Client: The target is the TnpV protein from Bifidobacterium: MIGIHDFRSLEEYRQWLRMYRLFRDYPIDVIRSKGRERLPRVARHVNGEYYERLVRDWDAVLSDADPDRLRDVALEISQYGADMRQINPFKGIMSEEDRLQVIKDSRDEQRRVLSSAESLV
The starting minibinder is: SEEKIINFMEEVFEKLKEKGLIESDSLESLSEDDLEILLDIMSGYDYYDADEEDFLNVYREIK

A model of the two together, with the target as the first chain:
């Protein structure tokens, strides 16, 4: 079961949760199209060989006909997955309401975990 | 465009506060966690040619 404890920080959990809901609730063709449109802008803002490789990795999966490849890479639970999400090209797809809901749910989950830990004391 | 970003930041800050999503009382006193949330939501809009670092830089100028 994937939860907040699988991530190093609330920010990493929130970014994963947002990506999960993006792929759950939005058409893959819209995600792919926006990602391809915005990736050049992402490329202009990254520095260093590692992040330039991550941009190339995004380009590869956005060009892949298999939609499962794109989703699997975007949702990978690993340091690599976290780095990919940090520079993801999907700005402008998710509605304000859905983005606010991700923030609310991630904070609620953080509070629930902290409250449960205090009860076990 | 900096002025537009500042106005946008204030608008988003008030929305987050109204919805109970941040705990800080004022834009000048944002906790690190609340600032991170503010920048996260702002970066999701496609209205400005700006990223999270651009918004952070603007925030630092108003403190």

Consultant: Every structure and ranking here is a prediction drawn from a modelled interface, not a measurement.

Client: The first candidate puts glutamine in place of Glu36 and glutamate in place of Ile37, in the binder's second helix. Glu36 lies near the target's like-charged Glu11, and Ile37 rests against target Ile103 and Arg107. How does it fare?

Consultant: It ranks lower, so the starting design remains the parent, the best so far. Gln36 meets target Glu11, and Glu37 forms a salt bridge with target Arg107, which binder Glu23 loses. A charge beside the target's nonpolar Ile103 may cost more than it gains.

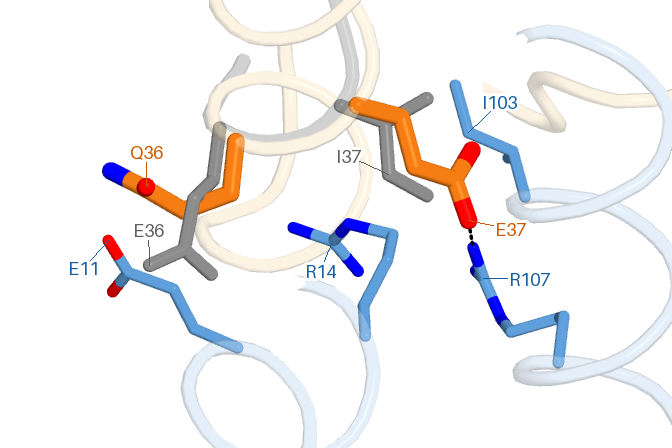
Glutamine in place of Glu36 and glutamate in place of Ile37, with old side chains gray, new ones orange, and target Glu11, Arg14, Ile103 and Arg107 blue. These views use one predicted model apiece and draw its polar contacts as dashes; some don't hold up in repeat predictions, and the text doesn't count them.

Client: What about asparagine in place of Glu36, next to target Glu11, with serine in place of Tyr48, a loop residue that grazes target Lys91?

Consultant: This ranks higher and becomes the parent. Asn36 hydrogen bonds to target Glu11 and makes a backbone hydrogen bond with target Arg14, while binder Asp33 settles against target Leu10. Ser48 only brushes target Arg41. Trading repulsion for hydrogen bonding probably helps, though neither substitution is tested alone.

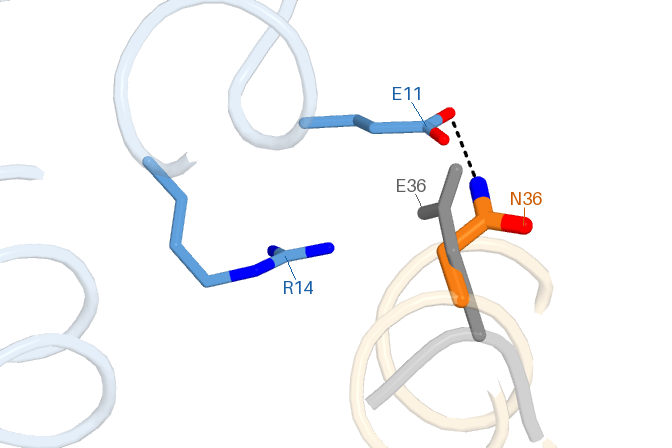
Asparagine in place of Glu36, beside target Glu11 and Arg14.

Client: Next is tyrosine in place of Asp34, which pairs with target Arg107, and histidine in place of Asn36, the partner of target Glu11 and Arg14.

Consultant: It ranks far lower. Tyr34 hydrogen bonds to target Arg107 but offers no opposite charge, and His36 hardly reaches either partner. Both losses could matter.

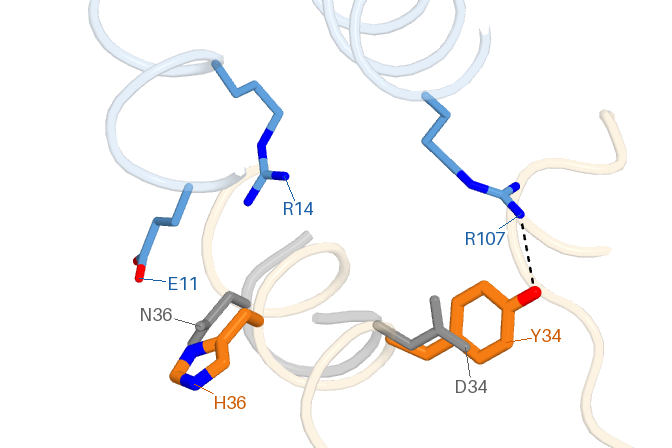
Tyrosine in place of Asp34 and histidine in place of Asn36, with target Glu11, Arg14 and Arg107.

Client: And lysine in place of Leu16, with glutamine in place of Tyr45? Leu16, in the first helix, skims target Leu100, while Tyr45 lies against target Glu96 and hydrogen bonds to it.

Consultant: That candidate ranks lower. Lys16 stays peripheral, and Gln45 keeps the hydrogen bond without the packing. Binder Lys15 also loses its salt bridge to target Glu96, so the ring may help organize this patch.

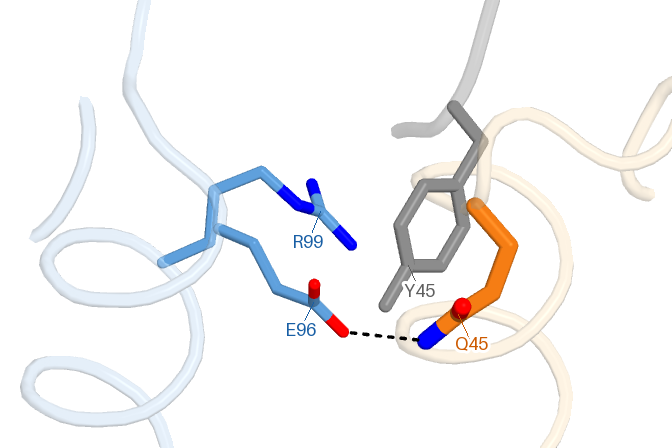
Glutamine in place of Tyr45, near target Glu96 and Arg99.

Client: Suppose glutamate goes in place of both Asp33 and Gly44. Asp33 touches target Leu10 and hydrogen bonds to target Gln110; Gly44 is just within reach of target Lys91, Gly92 and Arg99.

Consultant: The result ranks far lower, despite salt bridges from Glu33 to target Arg107 and from Glu44 to target Arg18. Asp33's contacts vanish, as does binder Asn36's backbone bond with target Arg14. The longer side chains may reach new partners at the expense of the existing fit.

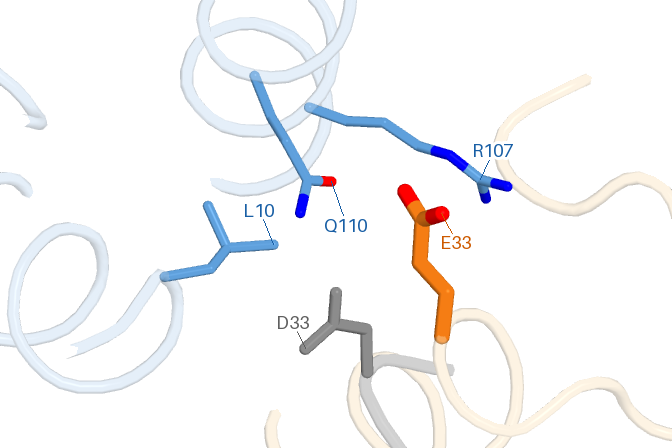
Glutamate in place of Asp33, among target Leu10, Arg107 and Gln110.

Client: How about glycine in place of Leu21 and isoleucine in place of Asp40? The loop residue Leu21 nestles against target Ile103 and Lys104, and Asp40 forms salt bridges with target Arg14 and Arg18.

Consultant: It ranks far lower, and the binder has no reliable predicted placement. Removing a nonpolar anchor and a charge partner together is a plausible cause.

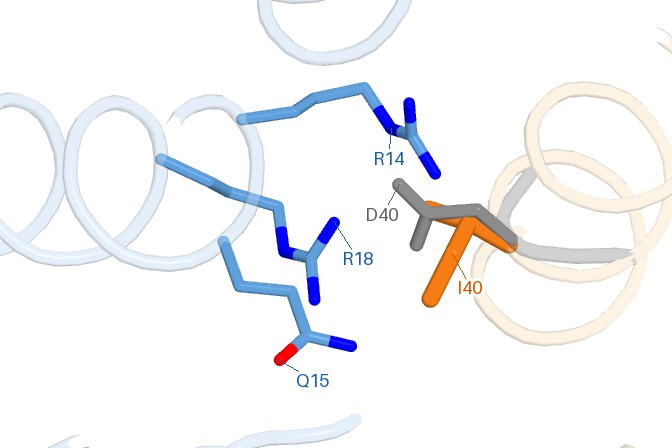
Isoleucine in place of Asp40, laid onto the parent's pose by target Arg14, Gln15 and Arg18.

Client: What of leucine in place of Ile37, which contacts target Ile103, and glutamine in place of Ser43, which brushes target Lys91?

Consultant: This pair ranks far lower. Leu37 touches target Arg14, Ile103 and Arg107, and Gln43 stays marginal. However, binder Asp33 loses target Leu10 and Gln110, and binder Gly20 loses a backbone hydrogen bond with target Arg111. Leucine's different branching may shift how the helix sits.

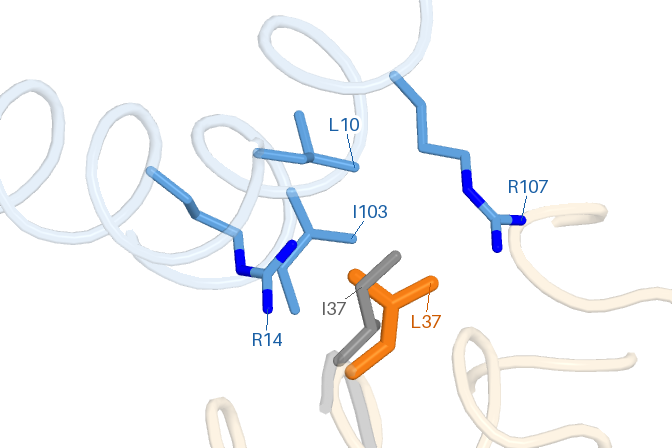
Leucine in place of Ile37, amid target Leu10, Arg14, Ile103 and Arg107.

Client: Take tryptophan in place of Asp34 and glutamine in place of Asp40. The first aspartate pairs with target Arg107, the second with target Arg14 and Arg18.

Consultant: The candidate ranks far lower, with no dependable docking. Both replacements are neutral, which probably leaves those arginines short of opposite charge.

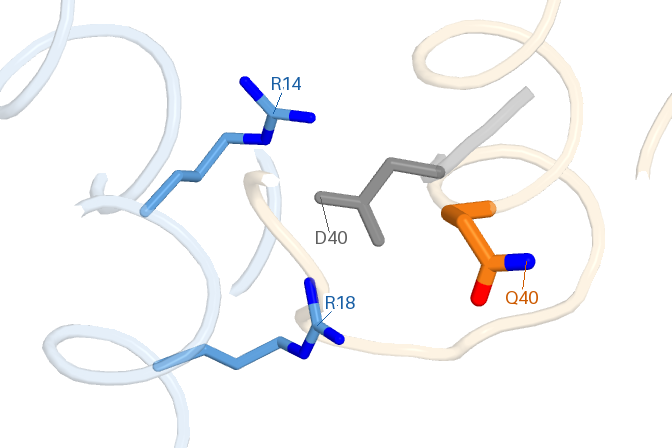
Glutamine in place of Asp40, overlaid on the parent's pose beside target Arg14 and Arg18.

Client: In the binder's loop, what about aspartate in place of Leu21 and glutamine in place of Glu23? Leu21 covers target Ile103 and Lys104, and Glu23 pairs with target Arg111.

Consultant: It ranks far lower, and its position on the target is uncertain. Aspartate is likely a poor match for a nonpolar surface, and glutamine cannot keep a salt bridge.

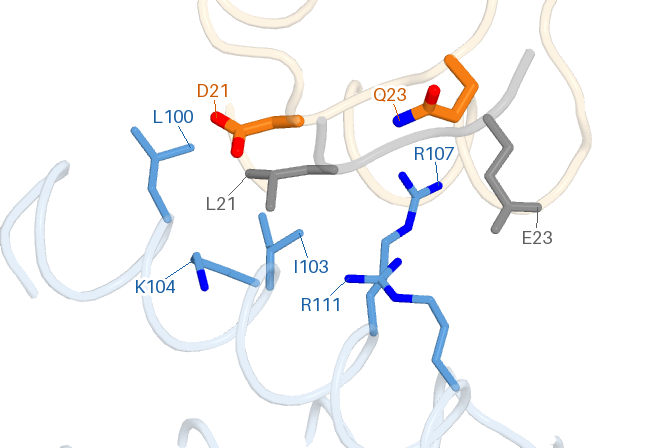
Aspartate in place of Leu21 and glutamine in place of Glu23, facing target Ile103, Lys104 and Arg111.

Client: Another has glutamate in place of Ile22, which grazes target Arg107, and tryptophan in place of Asp33, the contact for target Leu10 and Gln110.

Consultant: This ranks far lower and yields no trustworthy complex. Tryptophan may be too bulky here, or the added charge may disturb the loop.

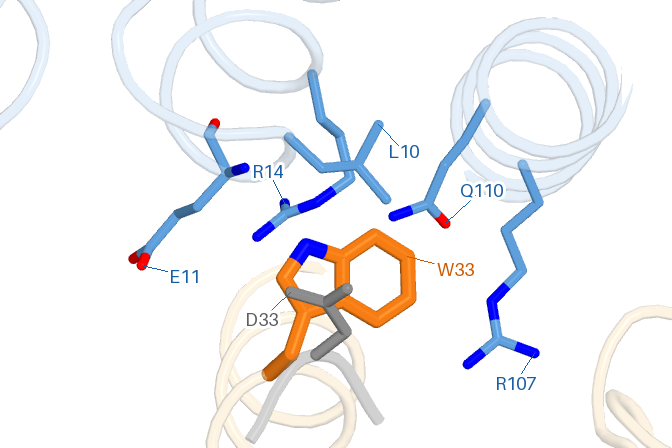
Tryptophan in place of Asp33, near target Leu10, Arg107 and Gln110.

Client: And arginine in place of Gly44, with phenylalanine in place of Tyr47? Gly44 lightly meets target Lys91, Gly92 and Arg99, while Tyr47 has no lasting target contact.

Consultant: It ranks far lower, without a settled binding mode. A large positive side chain near the target's lysine and arginine could bring crowding and repulsion, though the lost tyrosine hydroxyl may also matter.

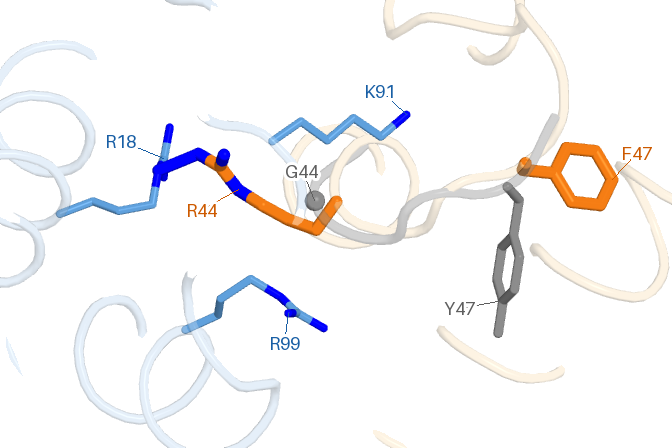
Arginine in place of Gly44 and phenylalanine in place of Tyr47, with target Arg18, Lys91 and Arg99.

Client: What happens with threonine in place of Ser31, a loop residue off the interface, and glutamate in place of Asn36, which bonds with target Glu11 and Arg14?

Consultant: The design ranks far lower. Thr31 remains off the interface, while Glu36 gives up the hydrogen bonds and again faces the negative charge of target Glu11. That strengthens the inference that asparagine suits this spot.

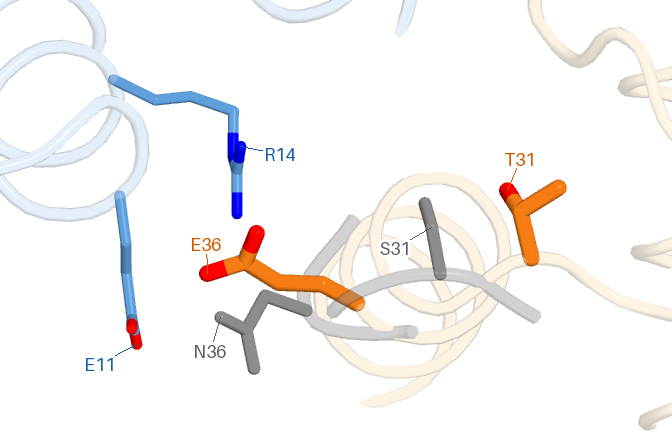
Threonine in place of Ser31 and glutamate in place of Asn36, with target Glu11 and Arg14.

Client: Consider alanine in place of Glu23, the partner of target Arg111, and lysine in place of Glu52, which sits in the third helix near the like-charged target Glu11.

Consultant: This one ranks far lower and cannot be placed with confidence. Lysine might be expected to ease repulsion, so the lost Glu23 salt bridge is a suspect, but the effects cannot be separated.

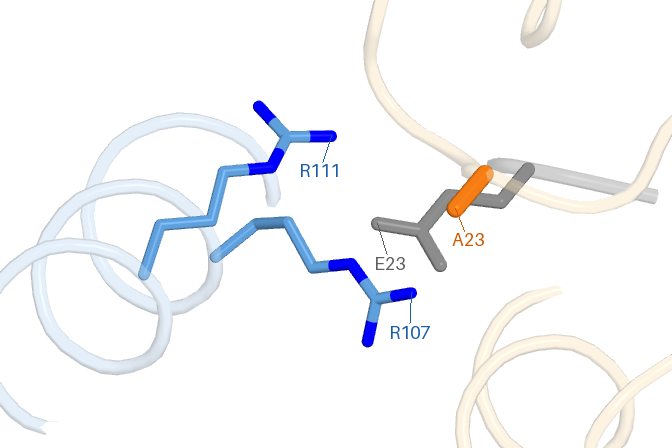
Alanine in place of Glu23, beside target Arg107 and Arg111.

Client: How does glutamine in place of Leu21 do, alongside tyrosine in place of Asp33? The leucine lies on target Ile103 and Lys104, the aspartate against target Leu10 and Gln110.

Consultant: Together they rank far lower, leaving no clear docking arrangement. Glutamine probably weakens the nonpolar contact, and tyrosine may crowd a site that accommodates a short side chain.

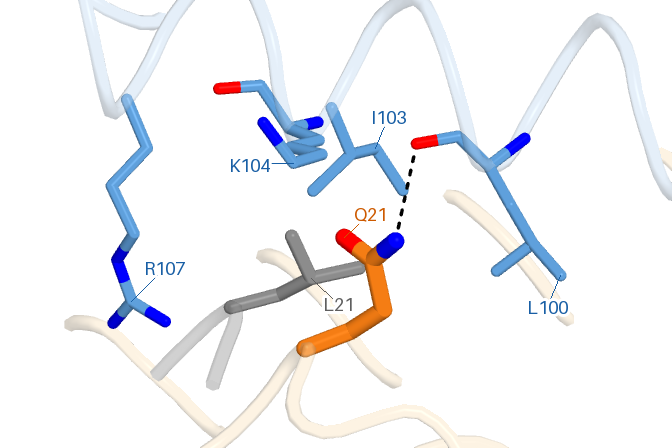
Glutamine in place of Leu21, by target Leu100, Ile103, Lys104 and Arg107.

Client: What about threonine in place of Leu16, at the edge of target Leu100, and tryptophan in place of Ile37, which leans on target Ile103?

Consultant: That ranks far lower, and the modelled placement is unreliable. Tryptophan may not fit against the target's helices, and threonine could weaken the binder's first helix.

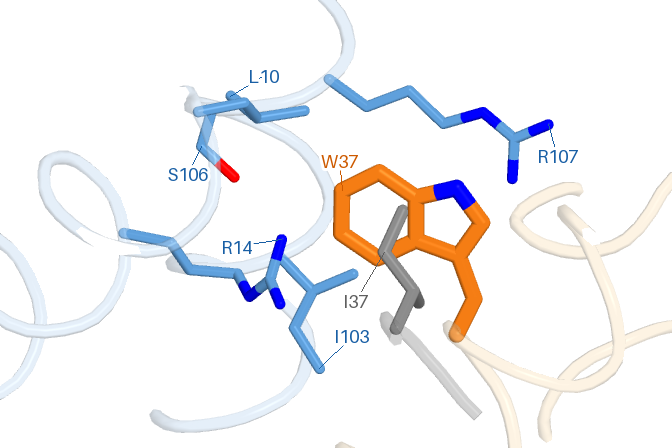
Tryptophan in place of Ile37, among target Leu10, Arg14, Ile103 and Arg107.

Client: Then comes tryptophan in place of Asp33, which meets target Leu10 and Gln110, with tyrosine in place of Asp40, which pairs with target Arg14 and Arg18.

Consultant: It ranks far lower, and no convincing complex emerges. Exchanging small acids for large rings likely adds crowding while removing Asp40's salt bridges.

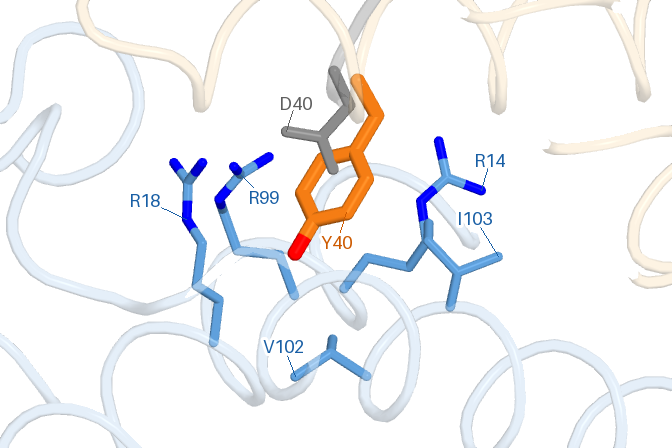
Tyrosine in place of Asp40, near target Arg14, Arg18 and Arg99.

Client: And isoleucine in place of Leu39, with leucine in place of Ile41? Both are in the second helix, where Leu39 makes no consistent target contact and Ile41 sits against target Arg99, Leu100 and Ile103.

Consultant: This candidate ranks higher and becomes the parent. Leu41 keeps that packing and adds a backbone hydrogen bond with target Arg99. Ile39 stays off the interface, and binder Glu52 no longer lies close to target Glu11. The helix may seat better, though either substitution could be responsible.

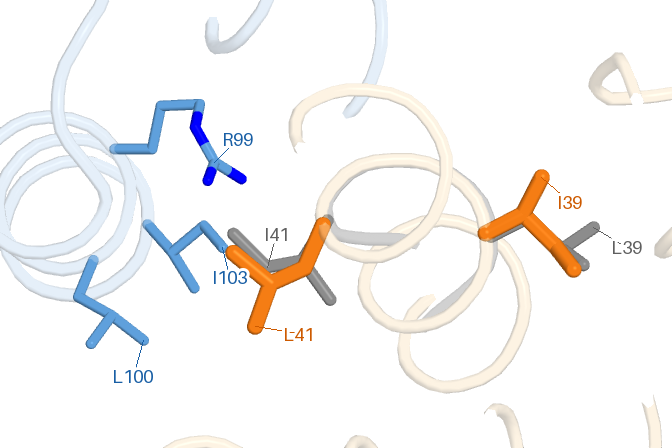
Isoleucine in place of Leu39 and leucine in place of Ile41, with target Arg99, Leu100 and Ile103.

Client: Which design is best overall?

Consultant: That one, carrying Asn36, Ile39, Leu41 and Ser48. It ranks far higher than the start and has a confidently predicted interface. Its sequence is: SEEKIINFMEEVFEKLKEKGLIESDSLESLSEDDLNILIDLMSGYDYSDADEEDFLNVYREIK

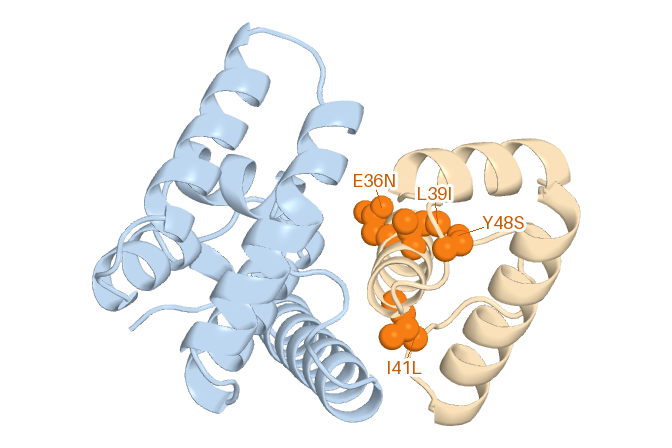
The whole final complex, with the target pale blue, the binder pale orange and side chains that differ from the start as orange spheres.

Client: So what does this target want from a binder?

Consultant: The predictions favor a nonpolar center, with binder Leu21, Ile37 and Leu41 gathered around target Ile103. Around it they favor acids facing the target's arginines: binder Glu23 with Arg111, Asp34 with Arg107, and Asp40 with Arg14 and Arg18. Opposite target Glu11 they prefer a small, neutral hydrogen bonding residue, binder Asn36. The binder's short Asp33 suits target Leu10 and Gln110, and its Tyr45 and Lys15 suit target Glu96.

They disfavor glutamate at binder position 36, polar residues or glycine at 21, bulk at 33, 37 or 44, and neutralizing the acids that face arginines. Even leucine at 37 appears unwelcome, and extra salt bridges do not ensure a higher rank. Because the substitutions all come in pairs, each preference remains an inference.